# Nanobody variants against the IS66 accessory protein TnpB

The target was TnpB, an accessory protein of the IS66 insertion sequence family, from an uncultured Sutterella species. The sequence used may represent a single domain.

Target sequence: MKFPSGNRRITLVVSPVDLRSGYRSLSAIARAALDIDVESGKEIVVFISRRRTCCKVIWCDERGSATLIRGLHVGRFESFLARAEGPSTKHFTAADLEKFLDGDPIYVKRSGLLS

Starting nanobody: QVQLVESGGGLVQPGGSLRLSCAASGFTLSNYVMNWYRQVPGQGLEWVTSIRTRGRTRYADSVKGRFTVSRDNPKSTVSLQMNSLKPEDTGVYYCMALSVVNLGDVHWGQGTQVTVSS

The site centred on the target's helical stretch from Arg24 to Ala33, where small and nonpolar side chains lie among arginines, and took in neighbouring loops. Residues are numbered sequentially along each chain, without an antibody numbering scheme. All structures and binding outcomes here were computed, and none was measured.

In the starting model, the nanobody's framework residues Tyr37, Leu45, Trp47 and Trp108 lay against the helix. Its CDR3 added nonpolar contacts through Met96, Leu98, Leu103 and Val106, while Arg58 in CDR2 formed a salt bridge with target Asp35. Each variant was made from, and compared with, the best design so far, called the template.

## 1. S50G and R58L

Together, S50G and R58L in CDR2 were predicted to diminish binding sharply. Binder Ser50 had only grazed target Ala32, whereas Arg58 had paired with target Asp35 and hydrogen-bonded to the Arg31 backbone. The variant could not be docked with confidence, so neither mutation could be singled out. The starting design remained the template.

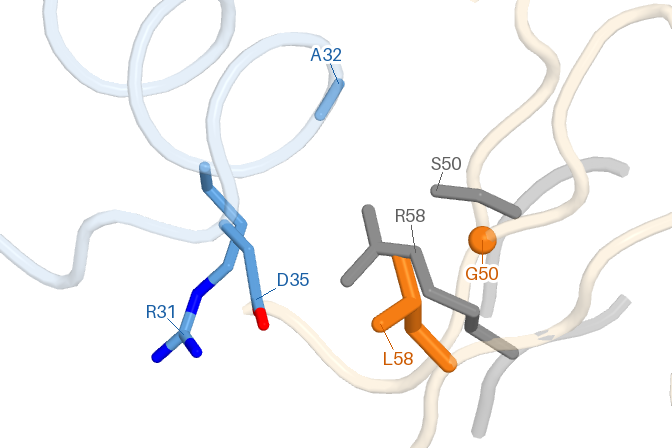
R58L and S50G are shown near Arg31, Ala32 and Asp35, with old side chains in gray, new ones in orange and target residues in blue. These views use one predicted model apiece and draw its polar contacts as dashes; the discussion ignores those that don't recur across predictions.

## 2. L103T and G104Y

The CDR3 pair L103T and G104Y was superior by the score and became the template. Thr103 kept the leucine's contact with target Val17 but lost Ile29. Where glycine had barely reached the target, Tyr104 packed against its Val13, Ser15, Val17, Ile29 and Ala33 and made a backbone-to-backbone hydrogen bond with Pro16. Covering this largely nonpolar patch probably outweighed a new, potentially repulsive approach of binder Asp105 to target Asp18.

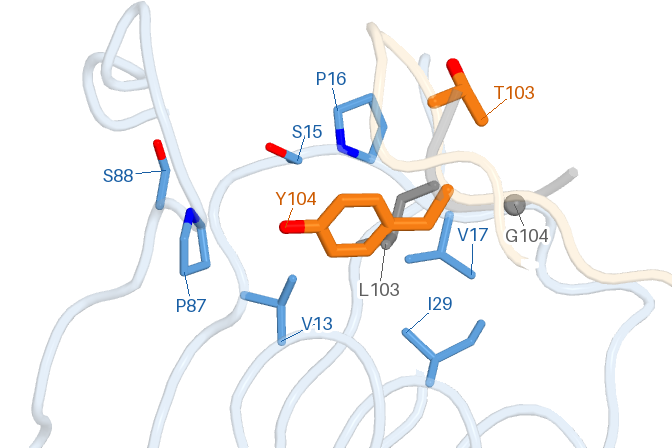
G104Y and L103T are shown with target Val13, Ser15, Pro16, Val17 and Ile29.

## 3. V101R, T103L and Y104N

Combining V101R, T103L and Y104N was predicted to be deleterious, and the template stood. Position 101 made no steady contact with either side chain. Leu103 reached target Ile29 and Pro87 as well as Val17, but Asn104 replaced the tyrosine's broad packing with a Val17 contact and a hydrogen bond to the Asp18 backbone. The pose shifted, with binder Arg52 gaining hydrogen bonds to the target backbone and Arg58 losing them.

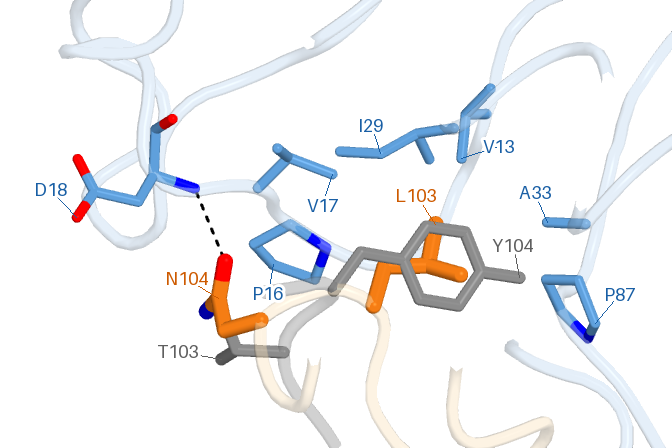
Y104N and T103L are shown among target Val13, Val17, Asp18, Ile29 and Pro87.

## 4. T103L

On its own, T103L was inferior by the score and was dropped. Leucine added contacts with target Ser15 and Pro87, but the nanobody moved. Its Tyr104 left target Val13 for Pro16 and Asp18, and its Arg58 lost hydrogen bonds to the Arg31 and Ala32 backbones. In this template, the rearrangement apparently cost more than the extra packing returned.

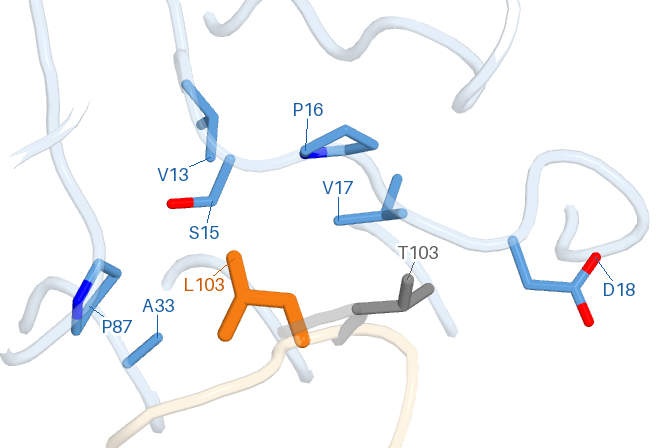
T103L is shown with target Ser15, Val17 and Pro87.

## 5. Y104N

Y104N alone was predicted to be strongly deleterious, so the tyrosine stayed. No reliable pose emerged. A short, polar asparagine presumably could not replace the ring's coverage of target Val13, Val17, Ile29 and Ala33. Why the same mutation did less harm in variant 3 was unclear, although Leu103 may have compensated there.

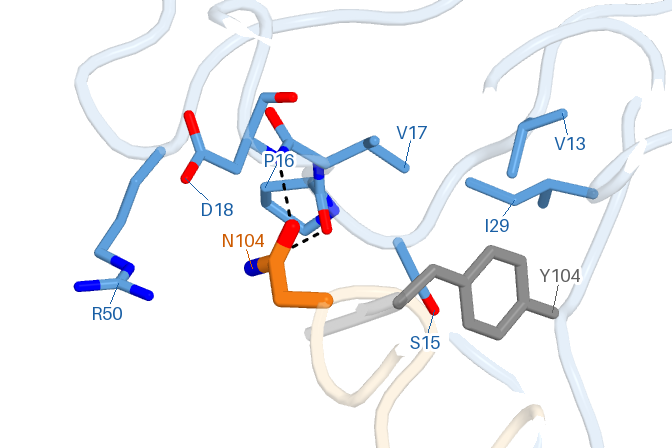
Y104N is shown near target Val13, Pro16, Val17 and Ile29.

## 6. R58M, L98Y and Y104H

With R58M, L98Y and Y104H, predicted binding fell steeply, and the template was retained. The mutations removed the charge facing target Asp35, enlarged a leucine fitted against target Ile29, Ala32 and Ala33, and put a smaller, more polar ring at binder position 104. Without a dependable model of the complex, the loss could not be apportioned.

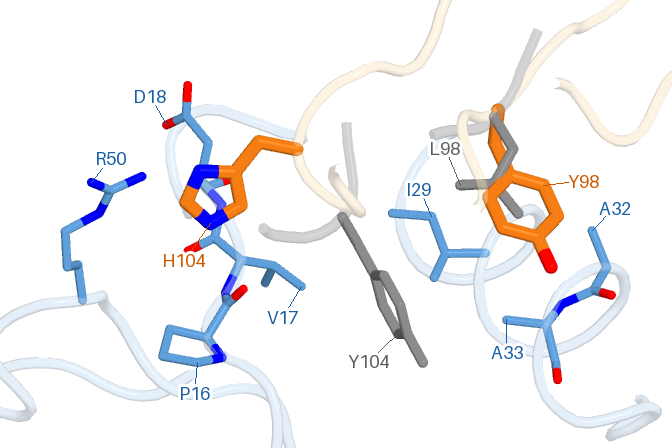
Y104H and L98Y are shown near target Val17, Ile29, Ala32 and Ala33.

## 7. S99N and Y104N

The variant carrying S99N and Y104N was far inferior by the score and was discarded. It too lacked a trustworthy pose. Binder Ser99 had made no steady target contact, and Y104N had already produced such a loss alone, so the missing tyrosine was a sufficient explanation.

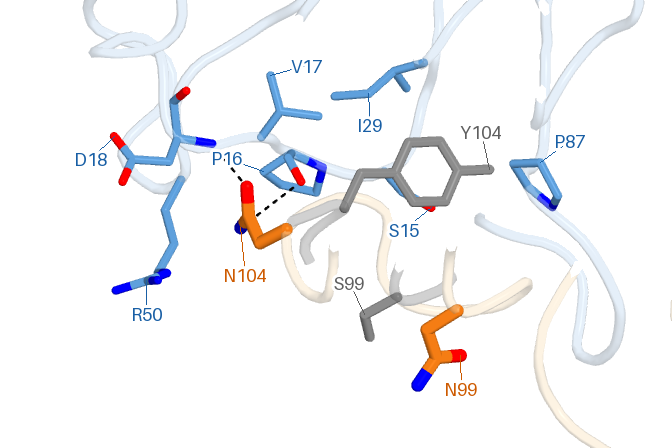
Y104N and S99N are shown near target Pro16, Val17, Ile29 and Pro87.

## 8. R58K, T103L and V106Y

R58K, T103L and V106Y were jointly predicted to boost binding, and all three entered the template. Lys58 kept the salt bridge to target Asp35 but gave up the arginine's backbone hydrogen bonds. Leu103 packed against target Val17, Ile29 and Pro87. Tyr106 retained the valine's contact with target Ile29, extended to Ser25 and hydrogen-bonded to Ser21, a mixed surface suited to a ring with a polar tip.

In the shifted pose, binder Arg52 bonded to the target's Ala32 backbone. Binder Tyr104 left target Val13 and Ser15, now lying against Pro16, Val17, Asp18 and Arg50 and bonding to the Val17 backbone. Since T103L alone had been unfavorable, the gain probably depended on one or both accompanying mutations.

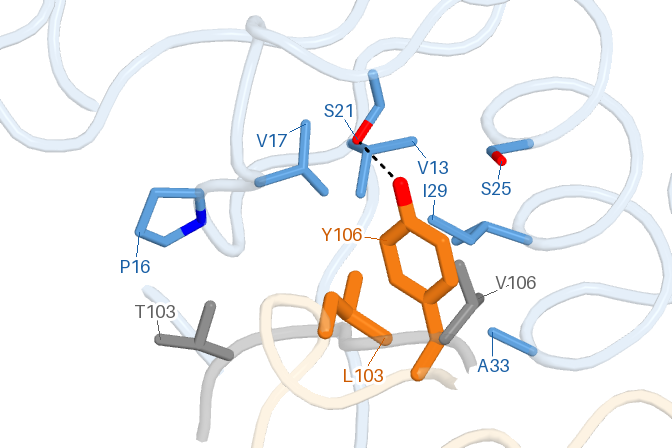
T103L and V106Y are shown with target Val17, Ser21, Ser25 and Ile29, with the old binder laid onto the new pose.

## 9. L98N and Y104G

L98N with Y104G was predicted to diminish binding greatly, and neither was kept. Asn98 only brushed target Ile29, Ala32 and Ala33, against which leucine had packed, and Gly104 had no steady contact. Two substantial contact patches thus disappeared together, which a new touch between binder Leu103 and target Ser15 evidently could not offset.

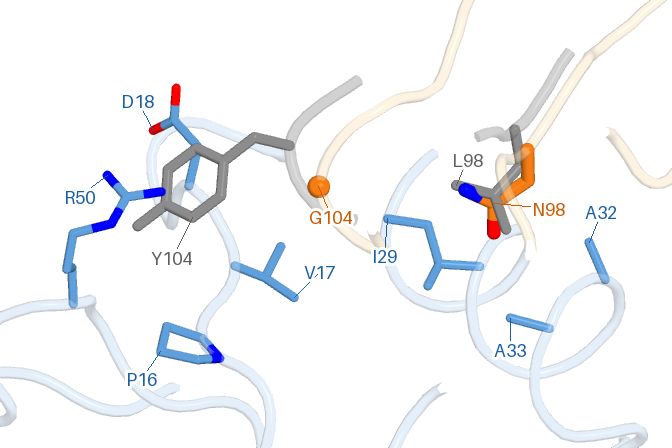
Y104G and L98N are shown with target Pro16, Val17, Ile29, Ala32 and Ala33.

## 10. R52Y

The CDR2 mutation R52Y proved inferior by the score, leaving the template unchanged. Arginine had hydrogen-bonded to the target's Ala32 backbone, whereas tyrosine merely skimmed Arg31 and Ala32. Binder Met96 also lost contact with target Ala28. Backbone carbonyls near the end of a helix are good partners for a long, positively charged donor, which may explain the preference.

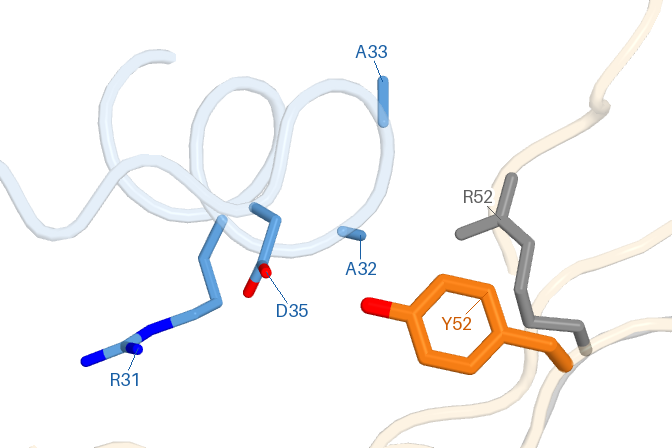
R52Y is shown near target Arg31, Ala32, Ala33 and Asp35.

## 11. M96W, L98Y and V100Y

Introducing M96W, L98Y and V100Y into CDR3 was predicted to be highly deleterious, and the set was rejected. No convincing pose was found. Binder Met96 had rested on target Ala28 and Leu98 on Ile29, Ala32 and Ala33, while Val100 had hardly touched Gly86. Larger rings may have crowded the helix, but no mutation was isolated.

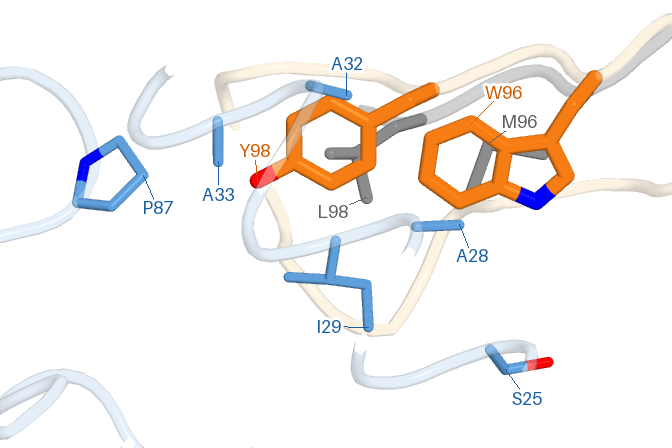
L98Y and M96W are shown near target Ala28, Ile29, Ala32 and Ala33.

## 12. K58N

K58N was predicted to diminish binding, so lysine was retained. The short, neutral asparagine scarcely reached target Asp35, and the salt bridge disappeared. That was the visible change, although one substitution could not show whether charge or some other property of the side chain mattered.

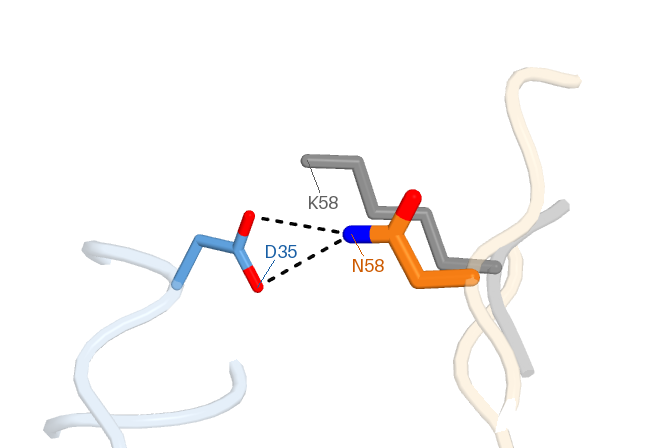
K58N is shown beside target Asp35.

## 13. Y104R

Y104R was predicted to be about neutral and did not displace the template. Arginine preserved packing against target Val17 and Asp18, but lost the Pro16 contact and the hydrogen bond to Val17, and brought its charge near target Arg50. Its long side chain, and perhaps attraction to Asp18, seemed to compensate, suggesting that reach mattered more here than aromaticity.

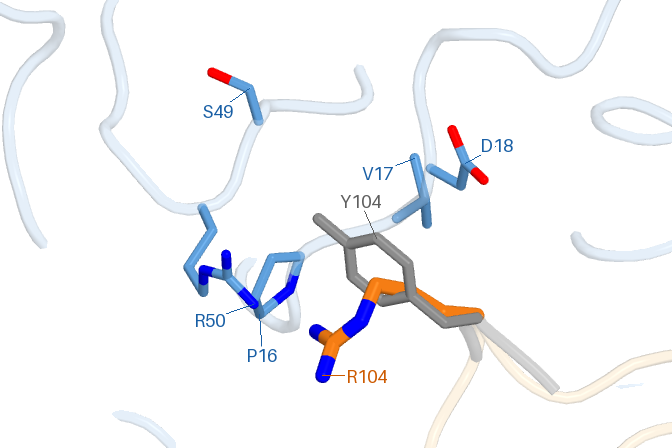
Y104R is shown with target Pro16, Val17, Asp18 and Arg50.

## 14. V100F and L103R

By the score, V100F with L103R was inferior, and the template held. Phe100 gained packing against target Ala33, Gly86 and Pro87. Arg103, however, surrendered the leucine's contacts with target Val17, Ile29 and Pro87 and approached the like-charged Arg50. Binder Tyr104 moved back toward target Val13, and binder Arg52 lost its hydrogen bond. L103R looked the likelier liability, though it was not tested alone.

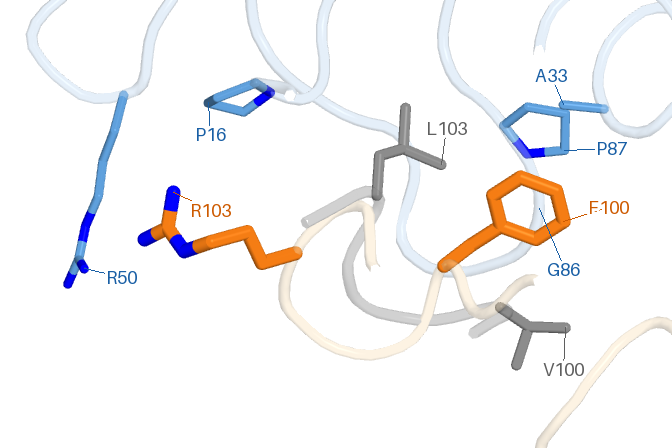
L103R and V100F are shown with target Ala33, Arg50, Gly86 and Pro87, with the old binder laid onto the new pose.

## 15. V100L

V100L was predicted to be beneficial and was carried into the template. Valine had barely met target Gly86, while leucine, one carbon longer, packed against Ala33 and Pro87. It apparently bridged these two nonpolar residues without disturbing the rest of the interface.

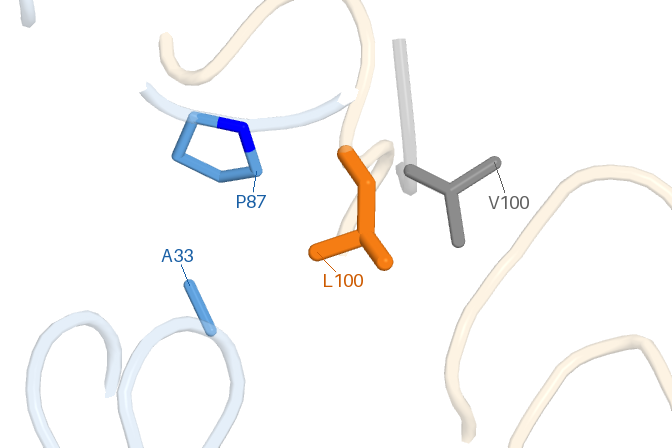
V100L is shown with target Ala33 and Pro87.

## 16. R52K, L103A and Y106H

A large drop in predicted binding followed R52K, L103A and Y106H, and none was adopted. Lys52 bonded only to the target's Ala32 backbone, where arginine had by now also reached Ala33. Ala103 lost the leucine's packing against target Val17, Ile29 and Pro87. His106 still lay on target Ser25 and Ile29 but hydrogen-bonded to Ser25 instead of Ser21. Binder Tyr104 also moved, and Leu100 lost target Pro87, so the penalty may have had several sources.

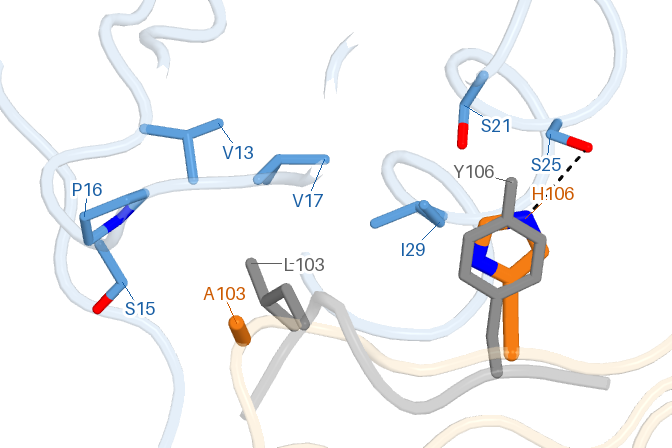
L103A and Y106H are shown with target Val17, Ser21, Ser25 and Ile29.

## 17. L100W

L100W was inferior by the score, and leucine stayed. Tryptophan lay along target Glu85, Gly86 and Pro87 but left Ala33, and binder Arg52 lost its bond to the Ala32 backbone. Despite small gains elsewhere, the large ring seemed to fit the space between helix and loop less well.

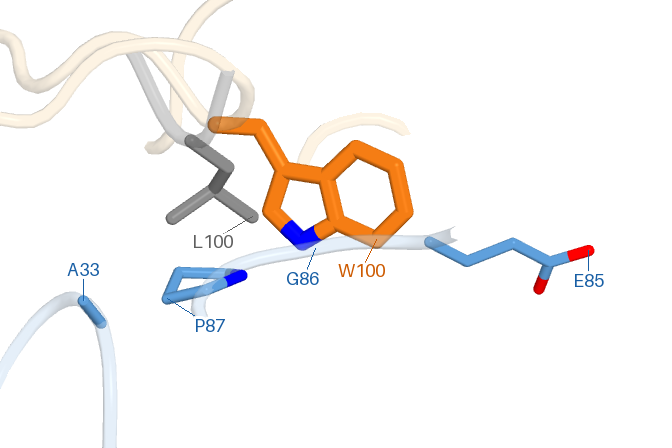
L100W is shown with target Ala33, Glu85, Gly86 and Pro87.

## 18. K58L

K58L left predicted binding essentially unchanged, and the template kept its lysine. Leucine made no steady target contact, so the salt bridge to target Asp35 appeared dispensable in this background. Losing that bridge therefore could not by itself account for the K58N result, and the contacts did not explain why leucine fared better than asparagine.

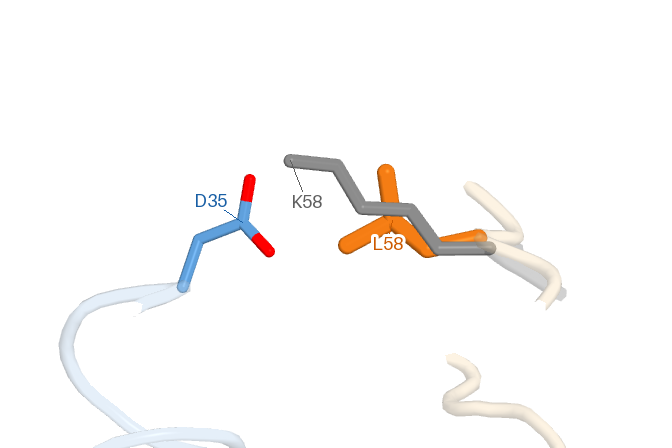
K58L is shown beside target Asp35.

## The final design and what the target favors

Variant 15 was the best overall, far superior to the start by the score, with a confidently modelled interface. It carried R58K, V100L, G104Y and V106Y, with position 103 restored to its original leucine.

Final nanobody: QVQLVESGGGLVQPGGSLRLSCAASGFTLSNYVMNWYRQVPGQGLEWVTSIRTRGRTKYADSVKGRFTVSRDNPKSTVSLQMNSLKPEDTGVYYCMALSLVNLYDYHWGQGTQVTVSS

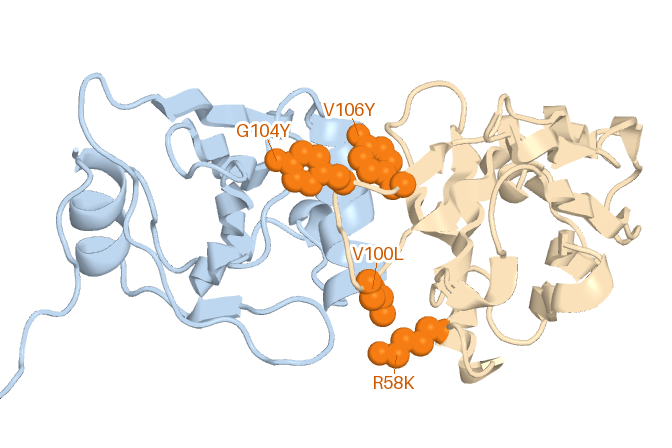
The whole final complex is shown with the target in pale blue, the binder in pale orange and side chains that differ from the start as orange spheres.

The predictions favored a nonpolar CDR3 surface over target Val17, Ile29, Ala32, Ala33 and Pro87, supplied by binder leucines at 98, 100 and 103. The evidence was cleanest at 100, where leucine surpassed both valine and tryptophan, while its value at 103 depended on context. Position 104 favored a large side chain against the target's Pro16 to Asp18 loop, either tyrosine or, in a later template, arginine. Tyr106 suited target Ser21, Ser25 and Ile29, although its contribution was never isolated.

Around this core, the models favored binder Arg52 as a donor to the target's Ala32 and Ala33 backbones. Framework Tyr37, Trp47 and Trp108 lay on the helix in the final model but were never varied. Binder position 58 accepted lysine or leucine about equally.

The predictions argued against asparagine at binder positions 58 and 104, tyrosine at 52 and tryptophan at 100. On the weaker evidence of combined mutations, they also disfavored glycine or histidine at 104, alanine or arginine at 103, asparagine at 98, and bulky rings at 96 and 98 against the target helix.